The target is Babesia glutaredoxin-1.

Target sequence: METAEISAWINDHLAKSKVVVFSRSTCPYCVKASGILMGEAPSDVTIVDLDDNPNRPAIMEYFRETTGAATVPRVFIGGKFYGDCSKTVSTLQSGELRKALQNAGCHLK

Starting nanobody: QVQLVESGGGPVEAGGSLRLSCAASGRNVGVFAMAWFRQAPGKEREFLSVLRIPGGSTSIADSVKGRFTMSRDPAKITVYLQMNGLKPEDTAVYYCAAAQLITATSEEDFRKADDWGQGTQVTVSS

Every structure and binding effect here is a prediction model's presumably reasonable guess, and none has been measured.

The first design puts p.Val29His into the nanobody's CDR1 (numbering runs sequentially along each chain). Val29 only grazes target Thr66, Thr67 and Phe81. Under p.Val29His, predicted affinity for the target drops sharply, so the starting sequence remains the reference, the best design so far. The model cannot place the variant reliably, leaving no new contacts to read. Possibly a larger, polar ring fits poorly where a compact hydrophobic side chain supports the loop.

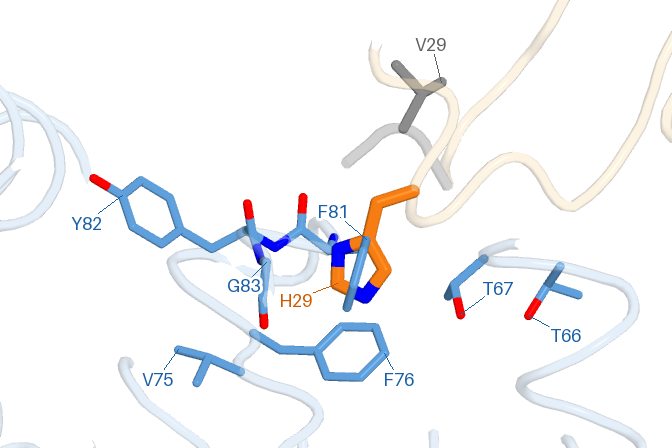
Binder p.Val29His overlaid on the earlier pose, with the old side chain gray, the new one orange, and target residues including Thr66, Thr67 and Phe81 blue. Throughout, dashed lines are the polar contacts of just the one model drawn; the text goes by what most predictions agree on, which may be fewer bonds.

Next comes p.Asn28Tyr/p.Phe32Met/p.Gln100Ala. In CDR1, Asn28 rests against target Gly83 and Lys87, and Phe32 against target Tyr62, Thr66 and Phe76. In CDR3, Gln100 skims target Gly79 and Lys80. On a quick pass, the trio seems to hurt predicted binding badly, and it is dropped. No trustworthy complex emerges. Losing the phenylalanine ring from an aromatic patch is a plausible cause, but the three substitutions cannot be separated here.

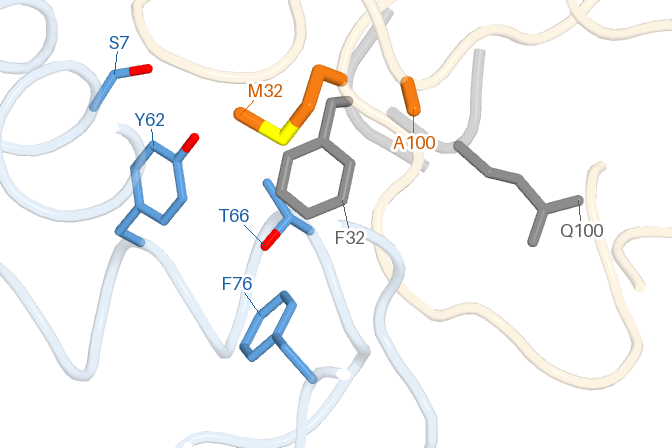
Binder p.Phe32Met/p.Gln100Ala overlaid on the earlier pose, with target Ser7, Tyr62, Thr66 and Phe76.

With p.Val31Ile, the change falls on a CDR1 residue whose backbone hydrogen-bonds to the backbone of target Thr66. Per the model, it probably boosts affinity for the target, and this design becomes the reference. Ile31 makes the same hydrogen bond, so the contacts do not explain the gain. Isoleucine keeps valine's beta branching and adds a carbon, which might improve local packing.

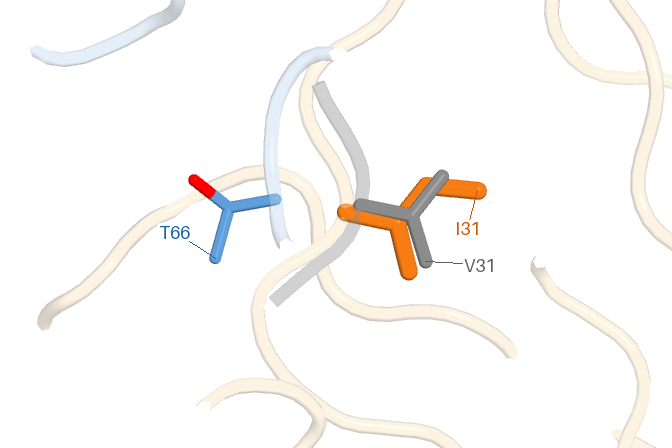
Binder p.Val31Ile beside target Thr66.

On that background, p.Val29Ser replaces the CDR1 valine that lightly brushes target Thr66, Thr67 and Phe81. The model says this probably impairs recognition of the target severely, so Val29 stays. The variant has no dependable docking position. Since small serine and large histidine both fare badly, bulk alone is an unlikely explanation. Both are more polar than valine, suggesting that the loop needs a hydrophobic residue here.

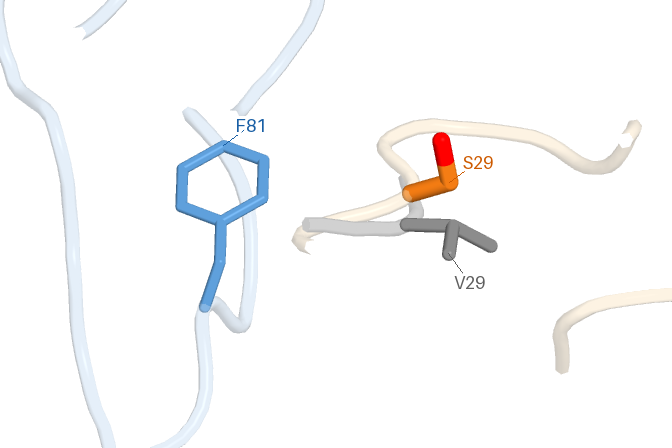
Binder p.Val29Ser beside target Phe81.

Over in CDR3, p.Leu101Arg replaces a leucine lying against target Lys80. As far as predicted binding goes, the substitution is beneficial, and it joins Ile31 in the reference. Arg101 still lies against Lys80 and adds a hydrogen bond to the backbone of target Gly78, while binder Ile102 loses contact with target Tyr62. Arginine beside lysine may look unfavorable, but its long aliphatic stem can supply packing while its tip reaches a backbone carbonyl. That added bond likely outweighs the costs.

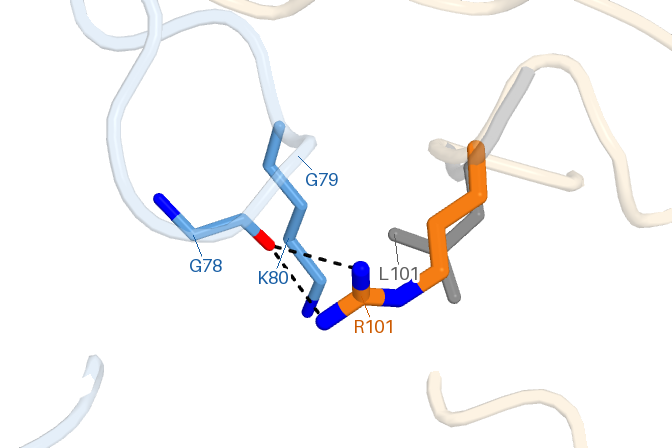
Binder p.Leu101Arg with target Gly78, Gly79 and Lys80.

The next design is p.Asn28Asp/p.Thr103Ser/p.Phe110Leu. Asn28 sits against target Gly83 and Lys87; in CDR3, Thr103 just reaches target Asn11, and Phe110 has no lasting target contact. Under these substitutions, computed affinity goes up, and all three enter the reference. Asp28 keeps the packing and forms a salt bridge with Lys87, though it also sits near the like charge of target Asp84. Ser103 still grazes Asn11, and Leu110 has no steady partner. The salt bridge is a tempting explanation, but this design does not isolate it.

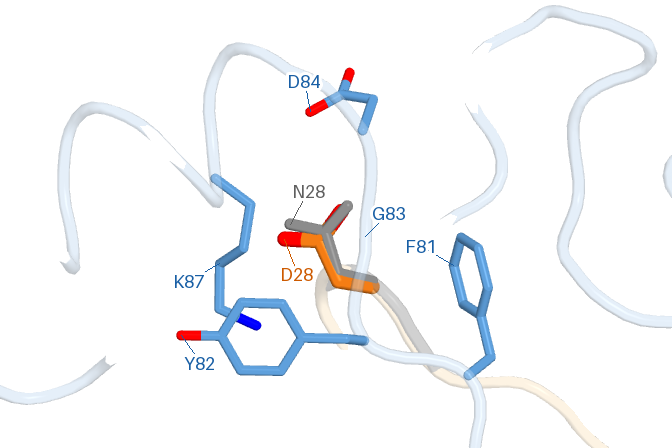
Binder p.Asn28Asp with target residues including Gly83, Asp84 and Lys87.

Back in CDR1, p.Ile31Leu changes the residue that shares a backbone hydrogen bond with target Thr66. Per the model, it probably does not alter affinity appreciably, and the reference keeps Ile31. Leu31 preserves the bond. Elsewhere, binder Asp28 moves away from target Asp84, binder Arg101 nears the positive charge of target Lys80, and binder Ile53 loses contact with target Glu65. These shifts may cancel. With leucine matching isoleucine, the earlier gain over valine looks more like a matter of size than of beta branching.

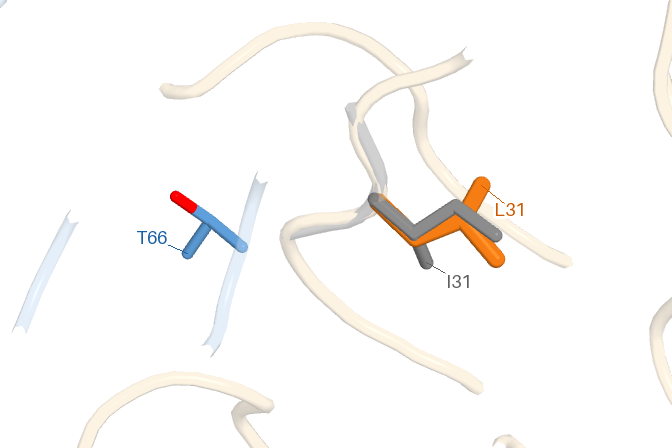
Binder p.Ile31Leu beside target Thr66.

Next door, p.Gly30Asp adds a side chain where glycine makes only glancing contact with target Thr66, Thr67 and Phe81. In the prediction, it probably impairs recognition of the target greatly, and the reference is unchanged. No convincing bound arrangement appears. Aspartate may crowd a tight space, bury a charge or disturb a backbone shape that depends on glycine.

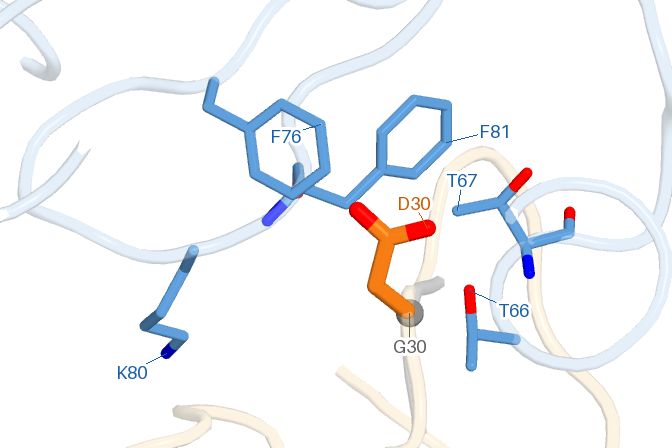
Binder p.Gly30Asp overlaid on the earlier pose, near target Thr66, Thr67 and Phe81.

Then p.Asp28Gly removes the CDR1 side chain that meets target Gly83, pairs with Lys87 and sits near Asp84. For modelled binding, this is detrimental, so Asp28 is retained. Gly28 makes only faint contact with target Phe81, Tyr82 and Lys87, and binder Ile53 comes away from target Thr66. Any relief from charge repulsion apparently fails to repay the lost contacts, and glycine may also loosen the loop.

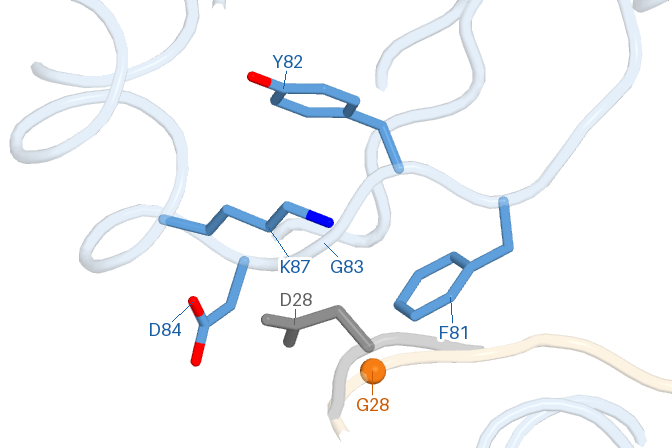
Binder p.Asp28Gly with target Phe81, Tyr82, Gly83, Asp84 and Lys87.

In CDR3, p.Ser103Gly trims a serine that only brushes target Asn11. Under p.Ser103Gly, expected affinity goes down, and the reference stands. Gly103 has no consistent target contact. Binder Asp114 gains a salt bridge with target Lys80, but binder Arg101 approaches that same positive charge, and binder Asp28 loses its bridge to target Lys87. Such scattered changes suggest that a more flexible CDR3 alters how the whole nanobody sits.

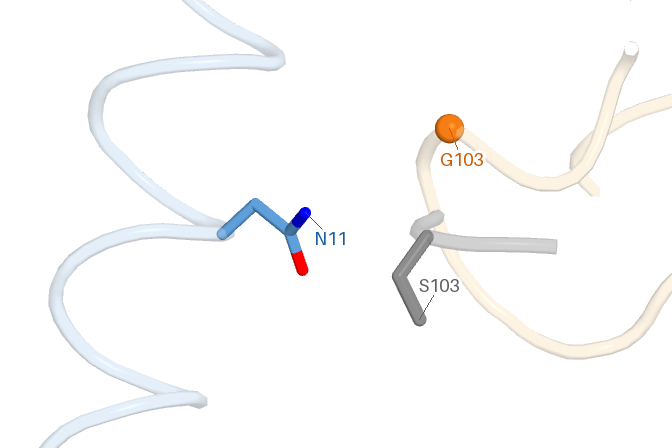
Binder p.Ser103Gly beside target Asn11.

The combination p.Asp28Asn/p.Ile53Thr/p.Pro54Leu spans two loops. Asp28 contacts target Gly83 and Lys87; in CDR2, Ile53 leans on target Glu65 and Thr66, and Pro54 on target Thr3, Tyr62 and Thr66. At a glance, the set seems to hurt predicted binding heavily, and none of it is kept. The model finds no reliable placement. Threonine is less hydrophobic than isoleucine, and leucine lacks proline's rigidity, so CDR2 may fit the target's helical surface less well, though no single substitution can be blamed.

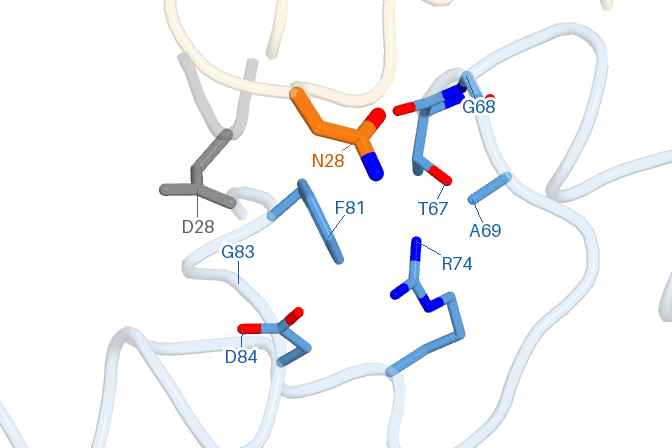
Binder p.Asp28Asn overlaid on the earlier pose, with target residues including Phe81, Gly83 and Asp84.

With p.Gly30Leu, a hydrophobic residue replaces the CDR1 glycine that skims target Thr66, Thr67 and Phe81. Per the model, it probably lowers affinity by a wide margin, so Gly30 stays. The bound position is too uncertain to interpret. Because leucine and aspartate both do poorly, charge cannot be the whole story. Limited room or a need for glycine's backbone angles would fit both results.

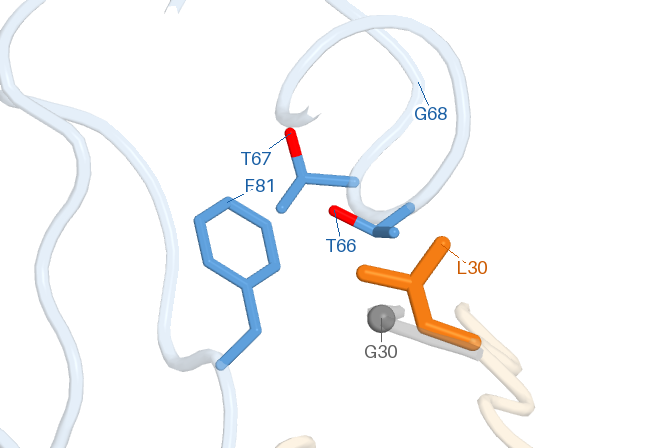
Binder p.Gly30Leu with target Thr66, Thr67, Gly68 and Phe81.

Taken alone, p.Asp28Asn neutralizes the CDR1 residue that touches target Gly83 and forms the salt bridge with Lys87. The model suggests it probably leaves recognition of the target intact, and the reference keeps Asp28. Asn28 retains both packing contacts, losing the bridge along with the repulsion from target Asp84, which may be an even trade. This weakens the salt bridge as an explanation for the gain from p.Asn28Asp/p.Thr103Ser/p.Phe110Leu. It also points to the CDR2 pair as the likely trouble in p.Asp28Asn/p.Ile53Thr/p.Pro54Leu.

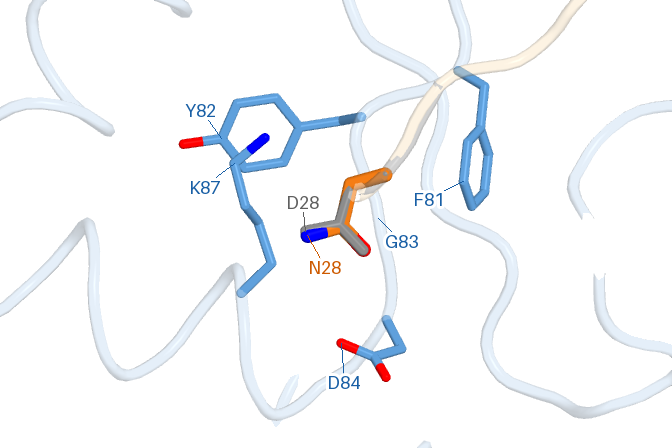
Binder p.Asp28Asn with target Phe81, Tyr82, Gly83, Asp84 and Lys87.

Also in CDR1, p.Phe32Arg replaces the ring nestled against target Tyr62, Thr66 and Phe76. As far as computed binding goes, it is strongly detrimental, and Phe32 remains. No credible complex is available to inspect. A flexible, charged side chain presumably suits this largely aromatic patch poorly, which is consistent with, but does not prove, a role for p.Phe32Met in the earlier triple.

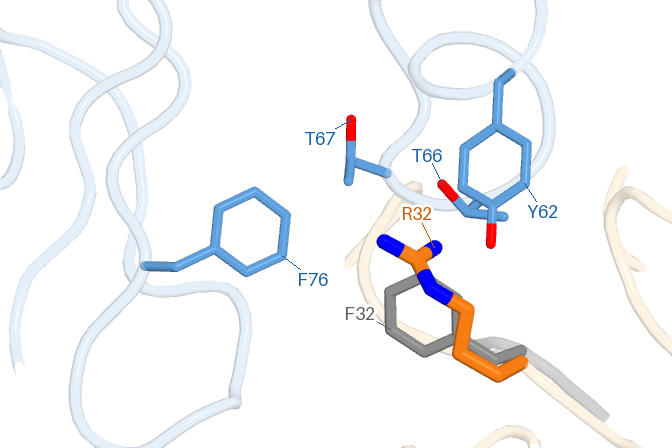
Binder p.Phe32Arg overlaid on the earlier pose, with target Tyr62, Thr66, Thr67 and Phe76.

Next, p.Arg101Gly removes the CDR3 side chain that bonds to the backbone of target Gly78 and lies along Lys80. Under p.Arg101Gly, predicted affinity falls steeply, so the reference holds. Gly101 merely grazes target Gly79. Glycine supplies neither leucine's packing nor arginine's added hydrogen bond, which likely explains the order of the three residues here.

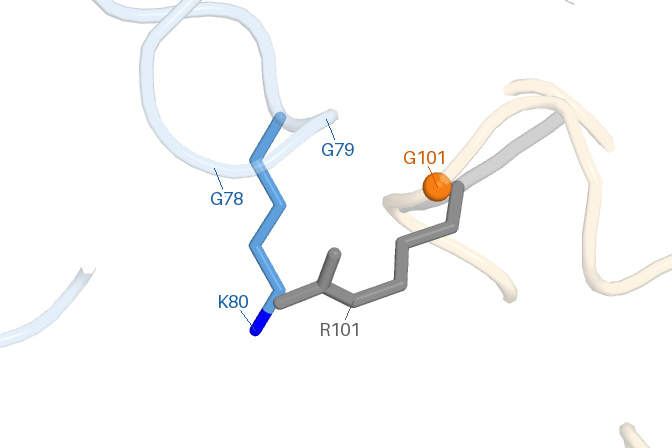
Binder p.Arg101Gly with target Gly78, Gly79 and Lys80.

Another design combines p.Ile53Thr/p.Gln100Tyr/p.Ser103Tyr. In the reference, Ile53 of CDR2 contacts target Glu65 and Thr66, while in CDR3 Gln100 rests on target Lys80 and Ser103 lightly meets target Asn11. On a quick pass, the combination seems to hurt modelled binding badly, and it is set aside. Its placement on the target is unresolved. Two bulky tyrosines may crowd the interface. The substitution p.Ile53Thr has now appeared in two poor designs, but never alone, so it remains only a suspect.

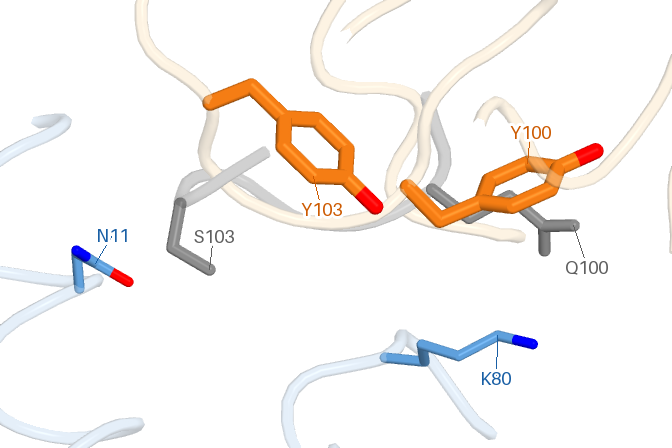
Binder p.Gln100Tyr/p.Ser103Tyr overlaid on the earlier pose, with target Asn11 and Lys80.

The best design overall carries p.Asn28Asp/p.Val31Ile/p.Leu101Arg/p.Thr103Ser/p.Phe110Leu. It is predicted to bind far better than the starting nanobody, and its interface is modelled with confidence.

Its sequence: QVQLVESGGGPVEAGGSLRLSCAASGRDVGIFAMAWFRQAPGKEREFLSVLRIPGGSTSIADSVKGRFTMSRDPAKITVYLQMNGLKPEDTAVYYCAAAQRISATSEEDLRKADDWGQGTQVTVSS

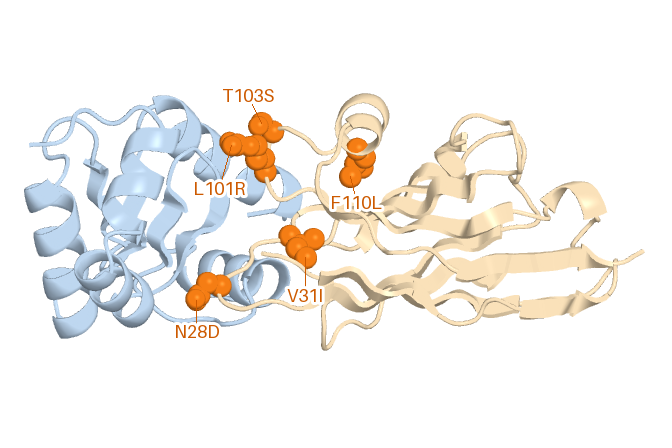
The whole final complex, with the target pale blue, the binder pale orange, and side chains that differ from the start as orange spheres.

For this target, the predictions favor a binder that covers the surface around target Tyr62, Thr66 and Phe76 with hydrophobic side chains. Binder Phe32 provides the aromatic ring, with Ile53 and Pro54 alongside. Binder position 31 bonds through its backbone to target Thr66 and does well with isoleucine or leucine. At binder position 101, the preference is for arginine, which can both lie along target Lys80 and reach the backbone of Gly78. Binder position 28 wants a side chain against target Gly83 and Lys87, with aspartate and asparagine about equal. The best design also sets binder Gln100 against target Lys80, pairs framework Arg72 with target Glu65, and rests binder Ile102 on target Ile10 and Asn11, though none of these three is tested individually.

In the binder, the predictions argue against polar replacements for Val29, side chains at Gly30, arginine at position 32, and glycine at positions 28, 101 or 103. They also suggest caution with changes to the CDR2 pair and with bulky residues at 100 and 103, where the evidence comes only from combinations. Above all, they favor care with Val29, Gly30 and Ser103, which have little contact with the target yet cost predicted affinity in every single substitution tried.